Side-chain substitutions in an antibody Fv against a glycosyltransferase

The target was a family 2 glycosyltransferase sequence from Bacillus inaquosorum: MKASVIIPAYNSKERLYNSLLSLNQQECDEEFEVIVADNGSEDGTLSMLESFQADFPLIFTRIKENRGIAYGL

The starting Fv, numbered sequentially along each chain, was: VH: EVQLVESGAEVKKPGASVKVSCKASGYNSRVHILTWVRQAPGQGLEWMGWIRRHSGSTNYAQRLQGRVTMTTDTSTSTAYMELRSLRSDDTAVYYCARIRFRLGHPRNKTLDPWGQGTLVTVSS VL: DIQMTQSPSSLSASVGDRVTITCRASQSVSKELNWYQQKPGKAPKLLISAASILHSGVPSRFSGSGSGTDFTLTISSLQPDDFATYYCQQSYSDPLTFGQGTKLEIK

Folding the sequences together gives this model.
Amino acid sequence: MKASVIIPAYNSKERLYNSLLSLNQQECDEEFEVIVADNGSEDGTLSMLESFQADFPLIFTRIKENRGIAYGL
Amino acid sequence: EVQLVESGAEVKKPGASVKVSCKASGYNSRVHILTWVRQAPGQGLEWMGWIRRHSGSTNYAQRLQGRVTMTTDTSTSTAYMELRSLRSDDTAVYYCARIRFRLGHPRNKTLDPWGQGTLVTVSS
Amino acid sequence: DIQMTQSPSSLSASVGDRVTITCRASQSVSKELNWYQQKPGKAPKLLISAASILHSGVPSRFSGSGSGTDFTLTISSLQPDDFATYYCQQSYSDPLTFGQGTKLEIK
């Protein structure tokens, strides 16, 4: 059985890197893939992911954001 | 930084078996998927199969099905490849390698790093 | 099984030359093609993954291109350290298969 591990990310490059390293060490009977769901990181997260050597299939997806709902204050 | 260290060279007679070990060492030495590739003298590279460390799940090259067994010992971070009913055309250097993946290429199995190789010579 | 055919099987070149090695798959492998360098008595080393992604620590004079069935490894200005045998490898499907190799020798 294959499982998907979804990791949300936003400007947390070092924490994400450590999580991915921890997943390389995961003891699991099932095949798994990792999906990083990025909320628009600008801290070099994508560059780090592009260079990361994973022991599991690694997929990046960008979370679509709604921004710019203006308020009358 | 994982290093893969294989067992020493072996000389075997036809009909015998050989078991080559591959130990992962270094920081983060838990290797999820290990593969074996062999290279006959002066020849190219032939994939033999892979094994998932934790489950013991394998996929063997069809040409070797029935003659090859791959196992792991997770407590020592060591993988084994046993090839039975040896023939002279099994003379080769046997490499282990770690299977890794790049972002956005979930099907692209890369082999990095490789062990130093184990020469197995099969002669009468 | 997907057969990988490299061309040429061997070539001689001089330091400073531009070198091109090709790899053809018997069916489409998308971009799931890797390149390795092997020196005599040593294990192969990964150079390029997914047709064009340069592995960490590999000099920028190495580049890869292609998709589908036709792939190219290029060395833009050959250096003494580059004389080796080069292998392509598809990983679109098991069994993983390699090209027969291209031996690059000093002229």
């Amino acid at each position: 059985m294959k499982a998907s591990v979804i990791i949300p990310a936003y400007n947390s490059k070092e924490r994400l890197y450590n999580s991915l390293l921890s997943l390389n060490q995961q003891e699991c009977d099932e095949e798994f893939e990792v999906i990083v769901a990025d909320n628009g990181s600008e801290d070099g997260t994508l560059s780090m992911l592009e260079s990361f050597q994973a022991d599991f299939p690694l997929i990046f997806t960008r979370i679509k954001e709604n921004r710019g709902i203006a308020y009358g204050l | 930084e994982v290093q893969l260290v294989e067992s020493g060279a072996e000389v075997k007679k036809p009909g015998a078996s050989v078991k080559v070990s591959c130990k992962a060492s270094g920081y983060n030495s838990r290797v999820h998927i290990l593969t074996w590739v062999r290279q006959a003298p002066g020849q190219g590279l032939e994939w033999m199969g892979w094994i998932r460390r934790h489950s013991g799940s394998t996929n063997y090259a069809q040409r070797l099905q029935g003659r090859v067994t791959m196992t792991t010992d997770t407590s020592t971070s060591t993988a084994y490849m046993e090839l039975r009913s040896l023939r002279s055309d099994d003379t080769a250097v046997y490499y282990c390698a770690r299977i890794r993946f790049r972002l956005g290429h979930p099907r692209n199995k890369t082999l990095d790093p490789w062990g130093q190789g184990t020469l197995v010579t099969v002669s009468s | 099984d997907i057969q990988m055919t490299q061309s040429p099987s061997s070539l001689s070149a001089s330091v400073g030359d531009r070198v091109t090695i090709t790899c053809r798959a018997s069916q489409s492998v998308s971009k799931e093609l890797n390149w390795y360098q092997q020196k005599p008595g040593k294990a192969p080393k990964l150079l390029i993954s997914a047709a064009s992604i340069l592995h960490s620590g590999v000099p920028s004079r190495f580049s890869g291109s292609g998709s589908g069935t036709d792939f190219t490894l290029t060395i833009s200005s050959l250096q003494p350290d580059d004389f080796a045998t080069y292998y392509c490898q598809q990983s679109y499907s098991d069994p993983l298969t390699f090209g027969q190799g291209t031996k690059l020798e000093i002229k």

All structures and binding effects here were predicted from computer models, not measured.

The first trial changed VH Leu103, in CDR-H3, to Ala, and the modelled interface held level. Leucine had rested against target Leu49 and Glu50 in a helix and Leu58, Ile59 and Phe60 in a strand. Alanine kept only Leu58 and Phe60 but formed a backbone hydrogen bond with target Phe52, which may have offset the lost packing. The starting design remained the incumbent, the best design so far.

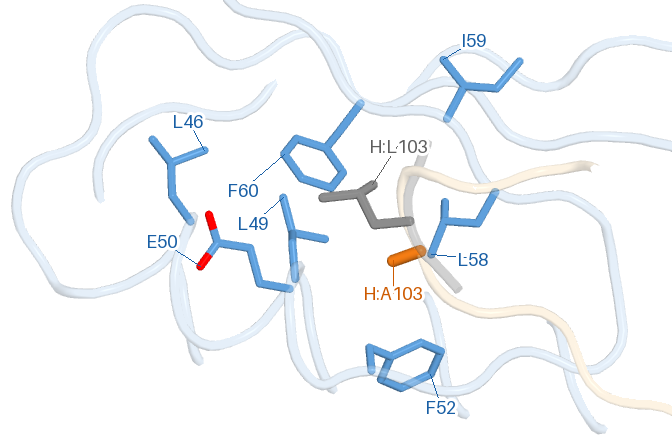
VH Leu103 to Ala near target Leu49, Phe52, Leu58 and Phe60, with the old side chain gray, the new one orange and target residues blue. Here and below, any dashes link polar atoms that lie close in one sampled model; the text goes by what most predictions agree on, which may be fewer bonds.

VH Leu103 to His came next, and the variant was expected to be a weaker binder. It could not be placed reliably on the target, so its contacts were unknown. A rigid, polar ring probably suited this largely hydrophobic patch less well than leucine did.

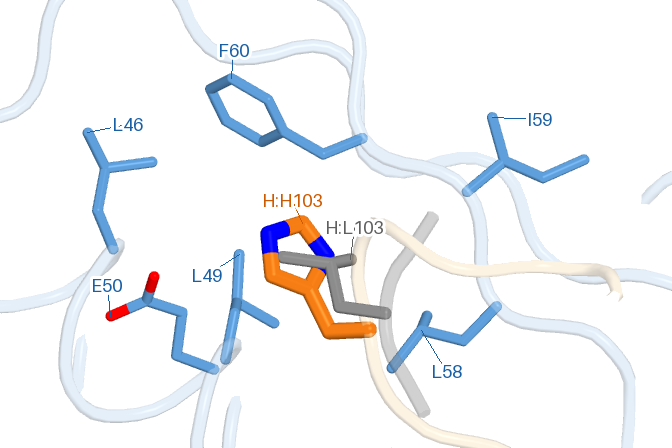
VH Leu103 to His, with target Leu49, Leu58, Ile59 and Phe60.

When VH Arg100 to Val was combined with VH Phe101 to Leu, the modelled interface deteriorated sharply. In the incumbent, Arg100 lay against target Gln53 and formed a salt bridge with Asp55, while Phe101 covered Asp55, Phe56 and Pro57 and hydrogen-bonded backbone to backbone with Ala54. No dependable binding mode emerged. A charge and an aromatic ring had gone together, so neither could be singled out.

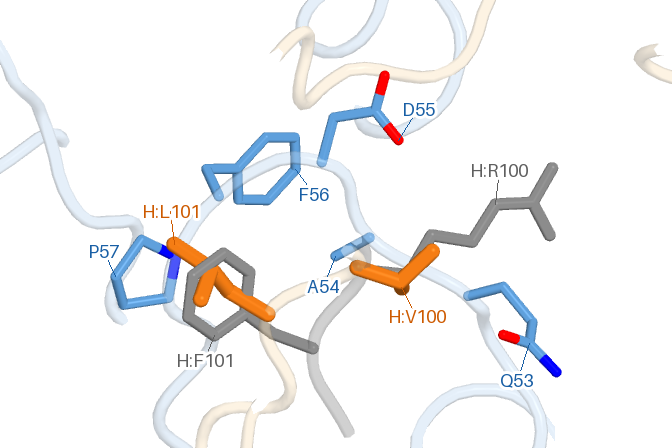
VH Arg100 to Val and VH Phe101 to Leu, superimposed beside target residues Gln53 to Pro57.

VH Phe101 to Ile, made alone, gave a variant expected to be a much weaker binder. Its position on the target was again uncertain. Hydrophobicity alone was evidently insufficient, and the flat ring probably fitted the loop around target Pro57 in a way that a branched aliphatic side chain could not.

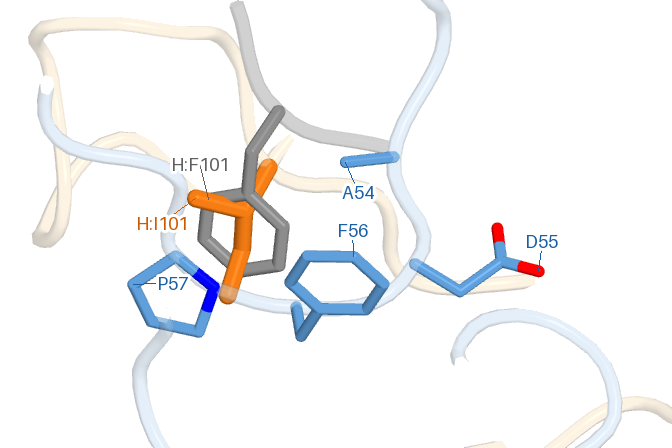
VH Phe101 to Ile, with target Ala54, Asp55, Phe56 and Pro57.

In CDR-H1, VH Arg30 to Leu left the modelled interface about as good as before. Arginine had touched target Gln25 and paired with Glu27. Leucine gave up the salt bridge but lay against both residues, and its backbone hydrogen-bonded to Gln25. That charge pair therefore seemed replaceable, and the incumbent stood.

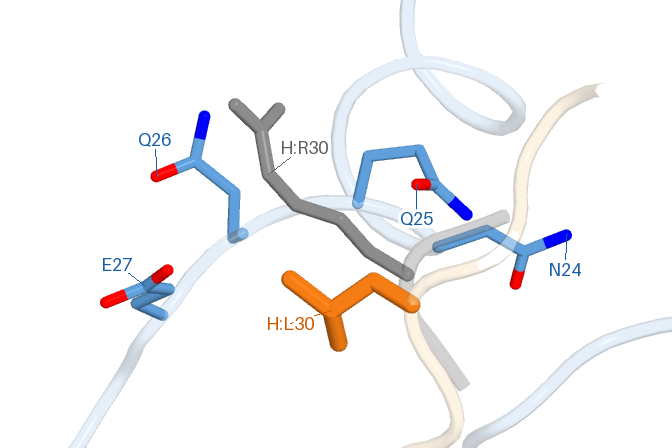
VH Arg30 to Leu, with target Gln25 and Glu27.

The next trial joined VH Arg52 to Ser with VH Ser55 to Arg in CDR-H2, and the modelled interface deteriorated. Arg52 had formed a salt bridge with target Glu31, and Ser55 had touched Asp29. The variant had no trustworthy placement. Net charge was unchanged, suggesting that the arginine's location mattered, although either substitution could have been responsible.

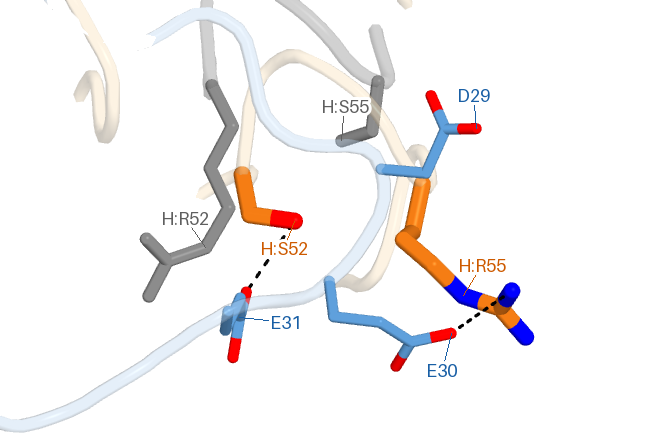
VH Arg52 to Ser and VH Ser55 to Arg, with target Asp29, Glu30 and Glu31.

With VH His105 to Ser, in CDR-H3, the modelled interface improved. Histidine had only grazed target Leu58, and serine made no persistent contact, so local contacts did not explain the gain. The smaller residue may have let the loop settle differently. VH Phe101 now also met target Ala54, and VH Arg107 reached Pro57, although it came near the positively charged Lys2 and CDR-H1 lost some hydrogen bonds. This variant became the incumbent.

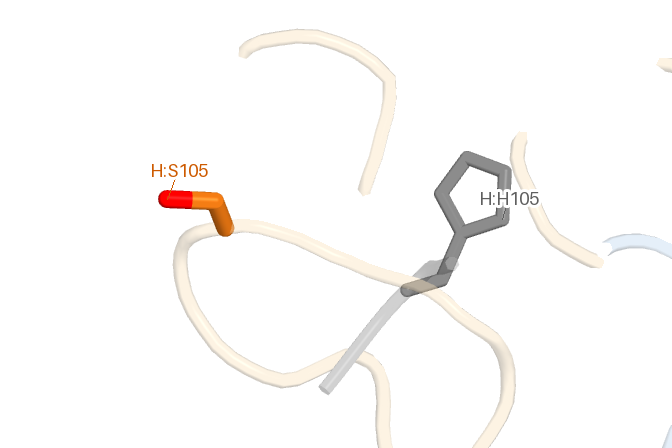
VH His105 to Ser in superimposed designs, with no target residue near enough to be drawn.

VH Leu103 to Ala was then tried on the new incumbent, and the product was expected to be a weaker binder. Of leucine's partners on the target helix and strand, alanine retained only Leu58, and the earlier bond to Phe52 did not appear. Tolerance of a small side chain here apparently depended on the surrounding loop, so leucine stayed.

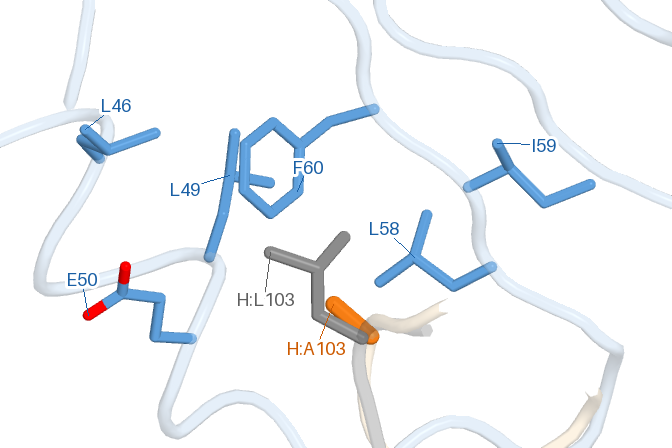
VH Leu103 to Ala, with target Leu49, Glu50, Leu58, Ile59 and Phe60.

The substitution VH Arg52 to Asn made the modelled interface deteriorate. Asparagine still touched target Glu31 but, being neutral, could not form the salt bridge. New hydrogen bonds, from VH His54 to the target Cys28 backbone and from VH Ser55 to Glu31, did not make up the difference. As with the earlier variant lacking Arg52, the result suggested that Glu31 favored a positive partner at this position.

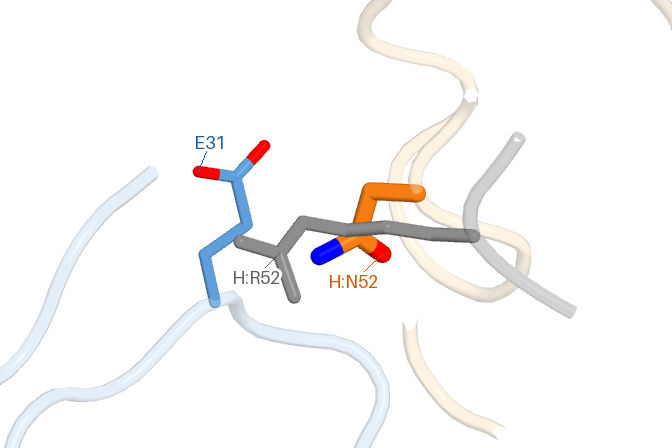
VH Arg52 to Asn, with target Glu31.

VH Ser55 to Ala was expected to bind about as well as the incumbent and was not kept. Both side chains merely brushed target Asp29, so the hydroxyl probably contributed little.

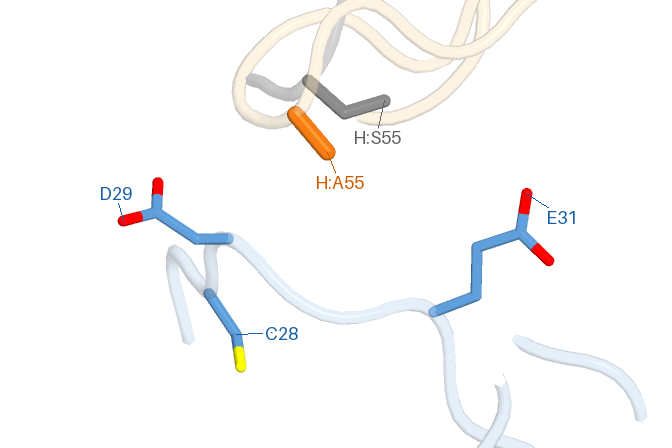
VH Ser55 to Ala, with target Cys28, Asp29 and Glu31.

After VH Arg107 to Lys, in CDR-H3, the modelled interface was essentially no better or worse. Arginine had leaned on target Pro57 while sitting near the like charge of Lys2. Lysine made no lasting contact, and VH Pro106 picked up target Ile59. Losing helpful packing and a possible repulsion may have balanced out, and the incumbent was retained.

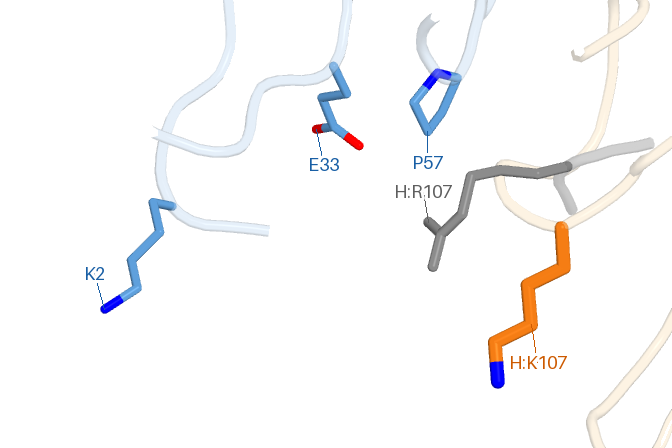
VH Arg107 to Lys, with target Lys2, Glu33 and Pro57.

VH Leu103 to Lys produced a design expected to be a far weaker binder. No convincing complex was obtained. Although target Glu50 lay nearby, the site was dominated by Leu49, Leu58, Ile59 and Phe60, and shielding a charged amine from water among them was probably costly.

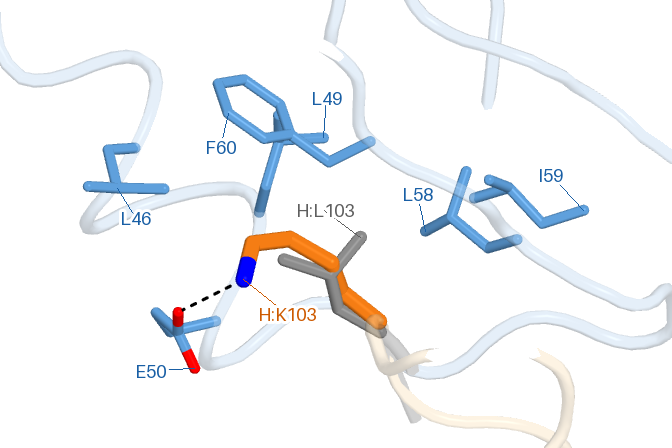
VH Leu103 to Lys, with target Leu49, Glu50, Leu58, Ile59 and Phe60.

VH His54 to Arg, in CDR-H2, was paired with VL Ile53 to Val, in CDR-L2, and the modelled interface improved. Histidine had contacted target Cys28 and hydrogen-bonded to Asp29. The longer, positively charged arginine formed salt bridges with both Glu27 and Asp29 and a hydrogen bond to the Cys28 backbone. The VL residue only skimmed target Glu50 before and after. Arginine was thus the likelier cause, though it was never tested alone. Both substitutions passed into the new incumbent.

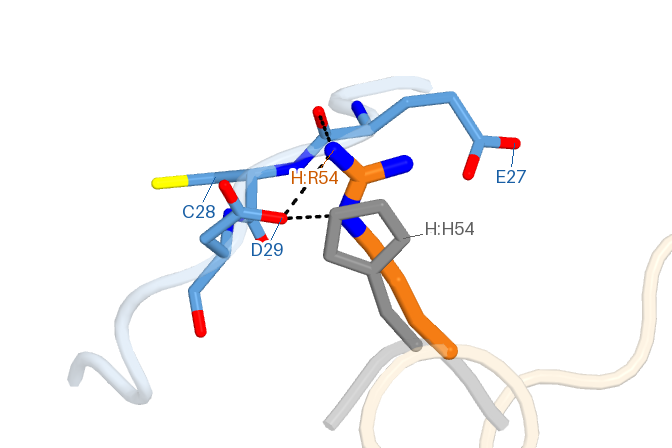
VH His54 to Arg, with target Glu27, Cys28 and Asp29.

Changing VH His32, in CDR-H1, to Arg gave a variant expected to be a weaker binder. Histidine had touched target Asp55 and hydrogen-bonded to the Asn24 backbone. Arginine reached the backbones of Leu23, Asn24, Gln26 and Asp55 and lay against Phe32. Meanwhile VH Arg107 lost its contact with target Pro57 and the salt bridge it made with Glu33 in this incumbent. Accommodating the longer side chain may have disturbed the wider fit, and extra hydrogen bonds did not ensure a gain.

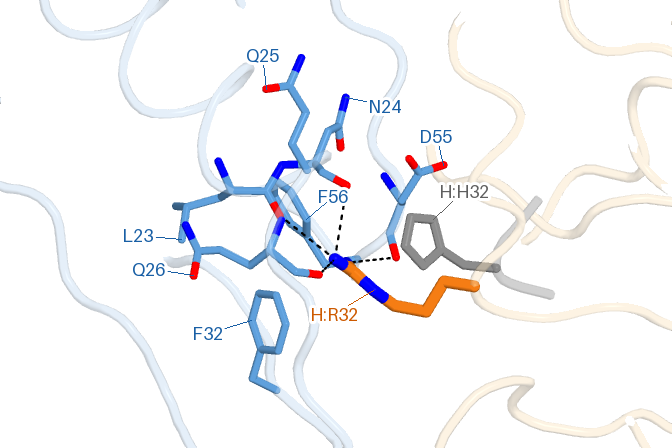
VH His32 to Arg, with target Leu23, Asn24, Gln26, Phe32 and Asp55.

With VH Arg107 to Ser, the design was expected to be a stronger binder. Serine gave up the salt bridge with target Glu33 but kept the contact with Pro57, nestled against Leu58 and hydrogen-bonded to its backbone. A short polar side chain apparently suited this strand edge better than a long charged one. The substitution was kept.

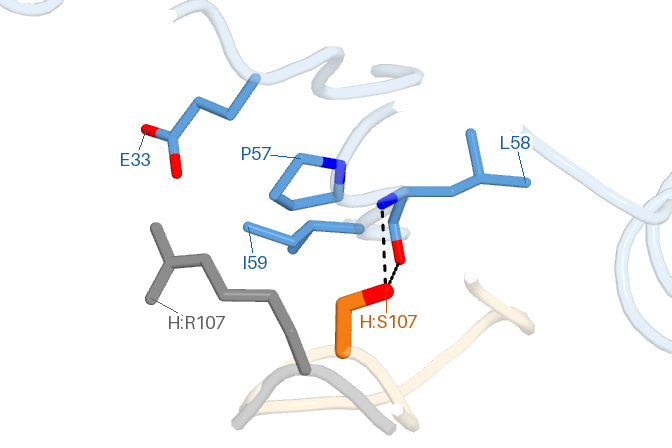
VH Arg107 to Ser, with target Glu33, Pro57 and Leu58.

The best design overall thus carried VH His54 to Arg, VH His105 to Ser, VH Arg107 to Ser and VL Ile53 to Val. Its interface was modelled with confidence, and it was expected to be a much stronger binder than the starting Fv.

Its sequence was: VH: EVQLVESGAEVKKPGASVKVSCKASGYNSRVHILTWVRQAPGQGLEWMGWIRRRSGSTNYAQRLQGRVTMTTDTSTSTAYMELRSLRSDDTAVYYCARIRFRLGSPSNKTLDPWGQGTLVTVSS VL: DIQMTQSPSSLSASVGDRVTITCRASQSVSKELNWYQQKPGKAPKLLISAASVLHSGVPSRFSGSGSGTDFTLTISSLQPDDFATYYCQQSYSDPLTFGQGTKLEIK

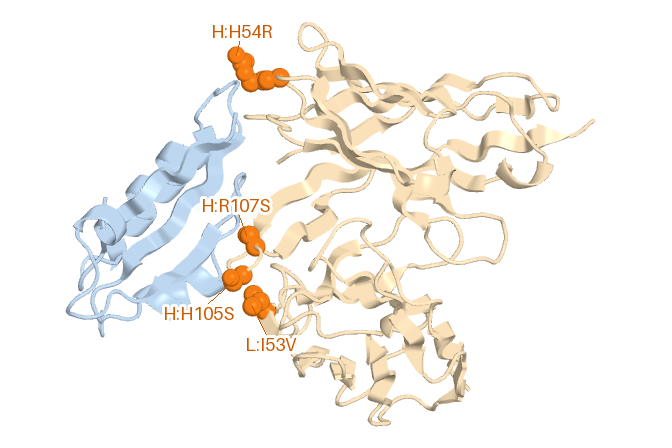
The final complex, with the target pale blue, the Fv pale orange and side chains that differ from the start as orange spheres.

The predictions favored an interface carried by VH, with CDR-H3 at its center. They favored an aromatic ring at VH 101 over the target loop from Ala54 to Pro57, and leucine at VH 103 against Leu49, Leu58, Ile59 and Phe60. Backbone hydrogen bonds from VH Phe101 and Gly104 ran alongside this packing, and small serines were preferred at VH 105 and 107.

The target's acidic residues were best met by well-placed arginines: VH 52 for Glu31, probably VH 54 for Glu27 and Asp29, and VH 100 for Asp55, though that position was never varied alone. VH 30 tolerated leucine and VH 55 alanine. The predictions argued against losing the ring at VH 101, putting histidine, lysine or, in the improved loop, alanine at VH 103, removing the charge at VH 52, and replacing histidine with arginine at VH 32.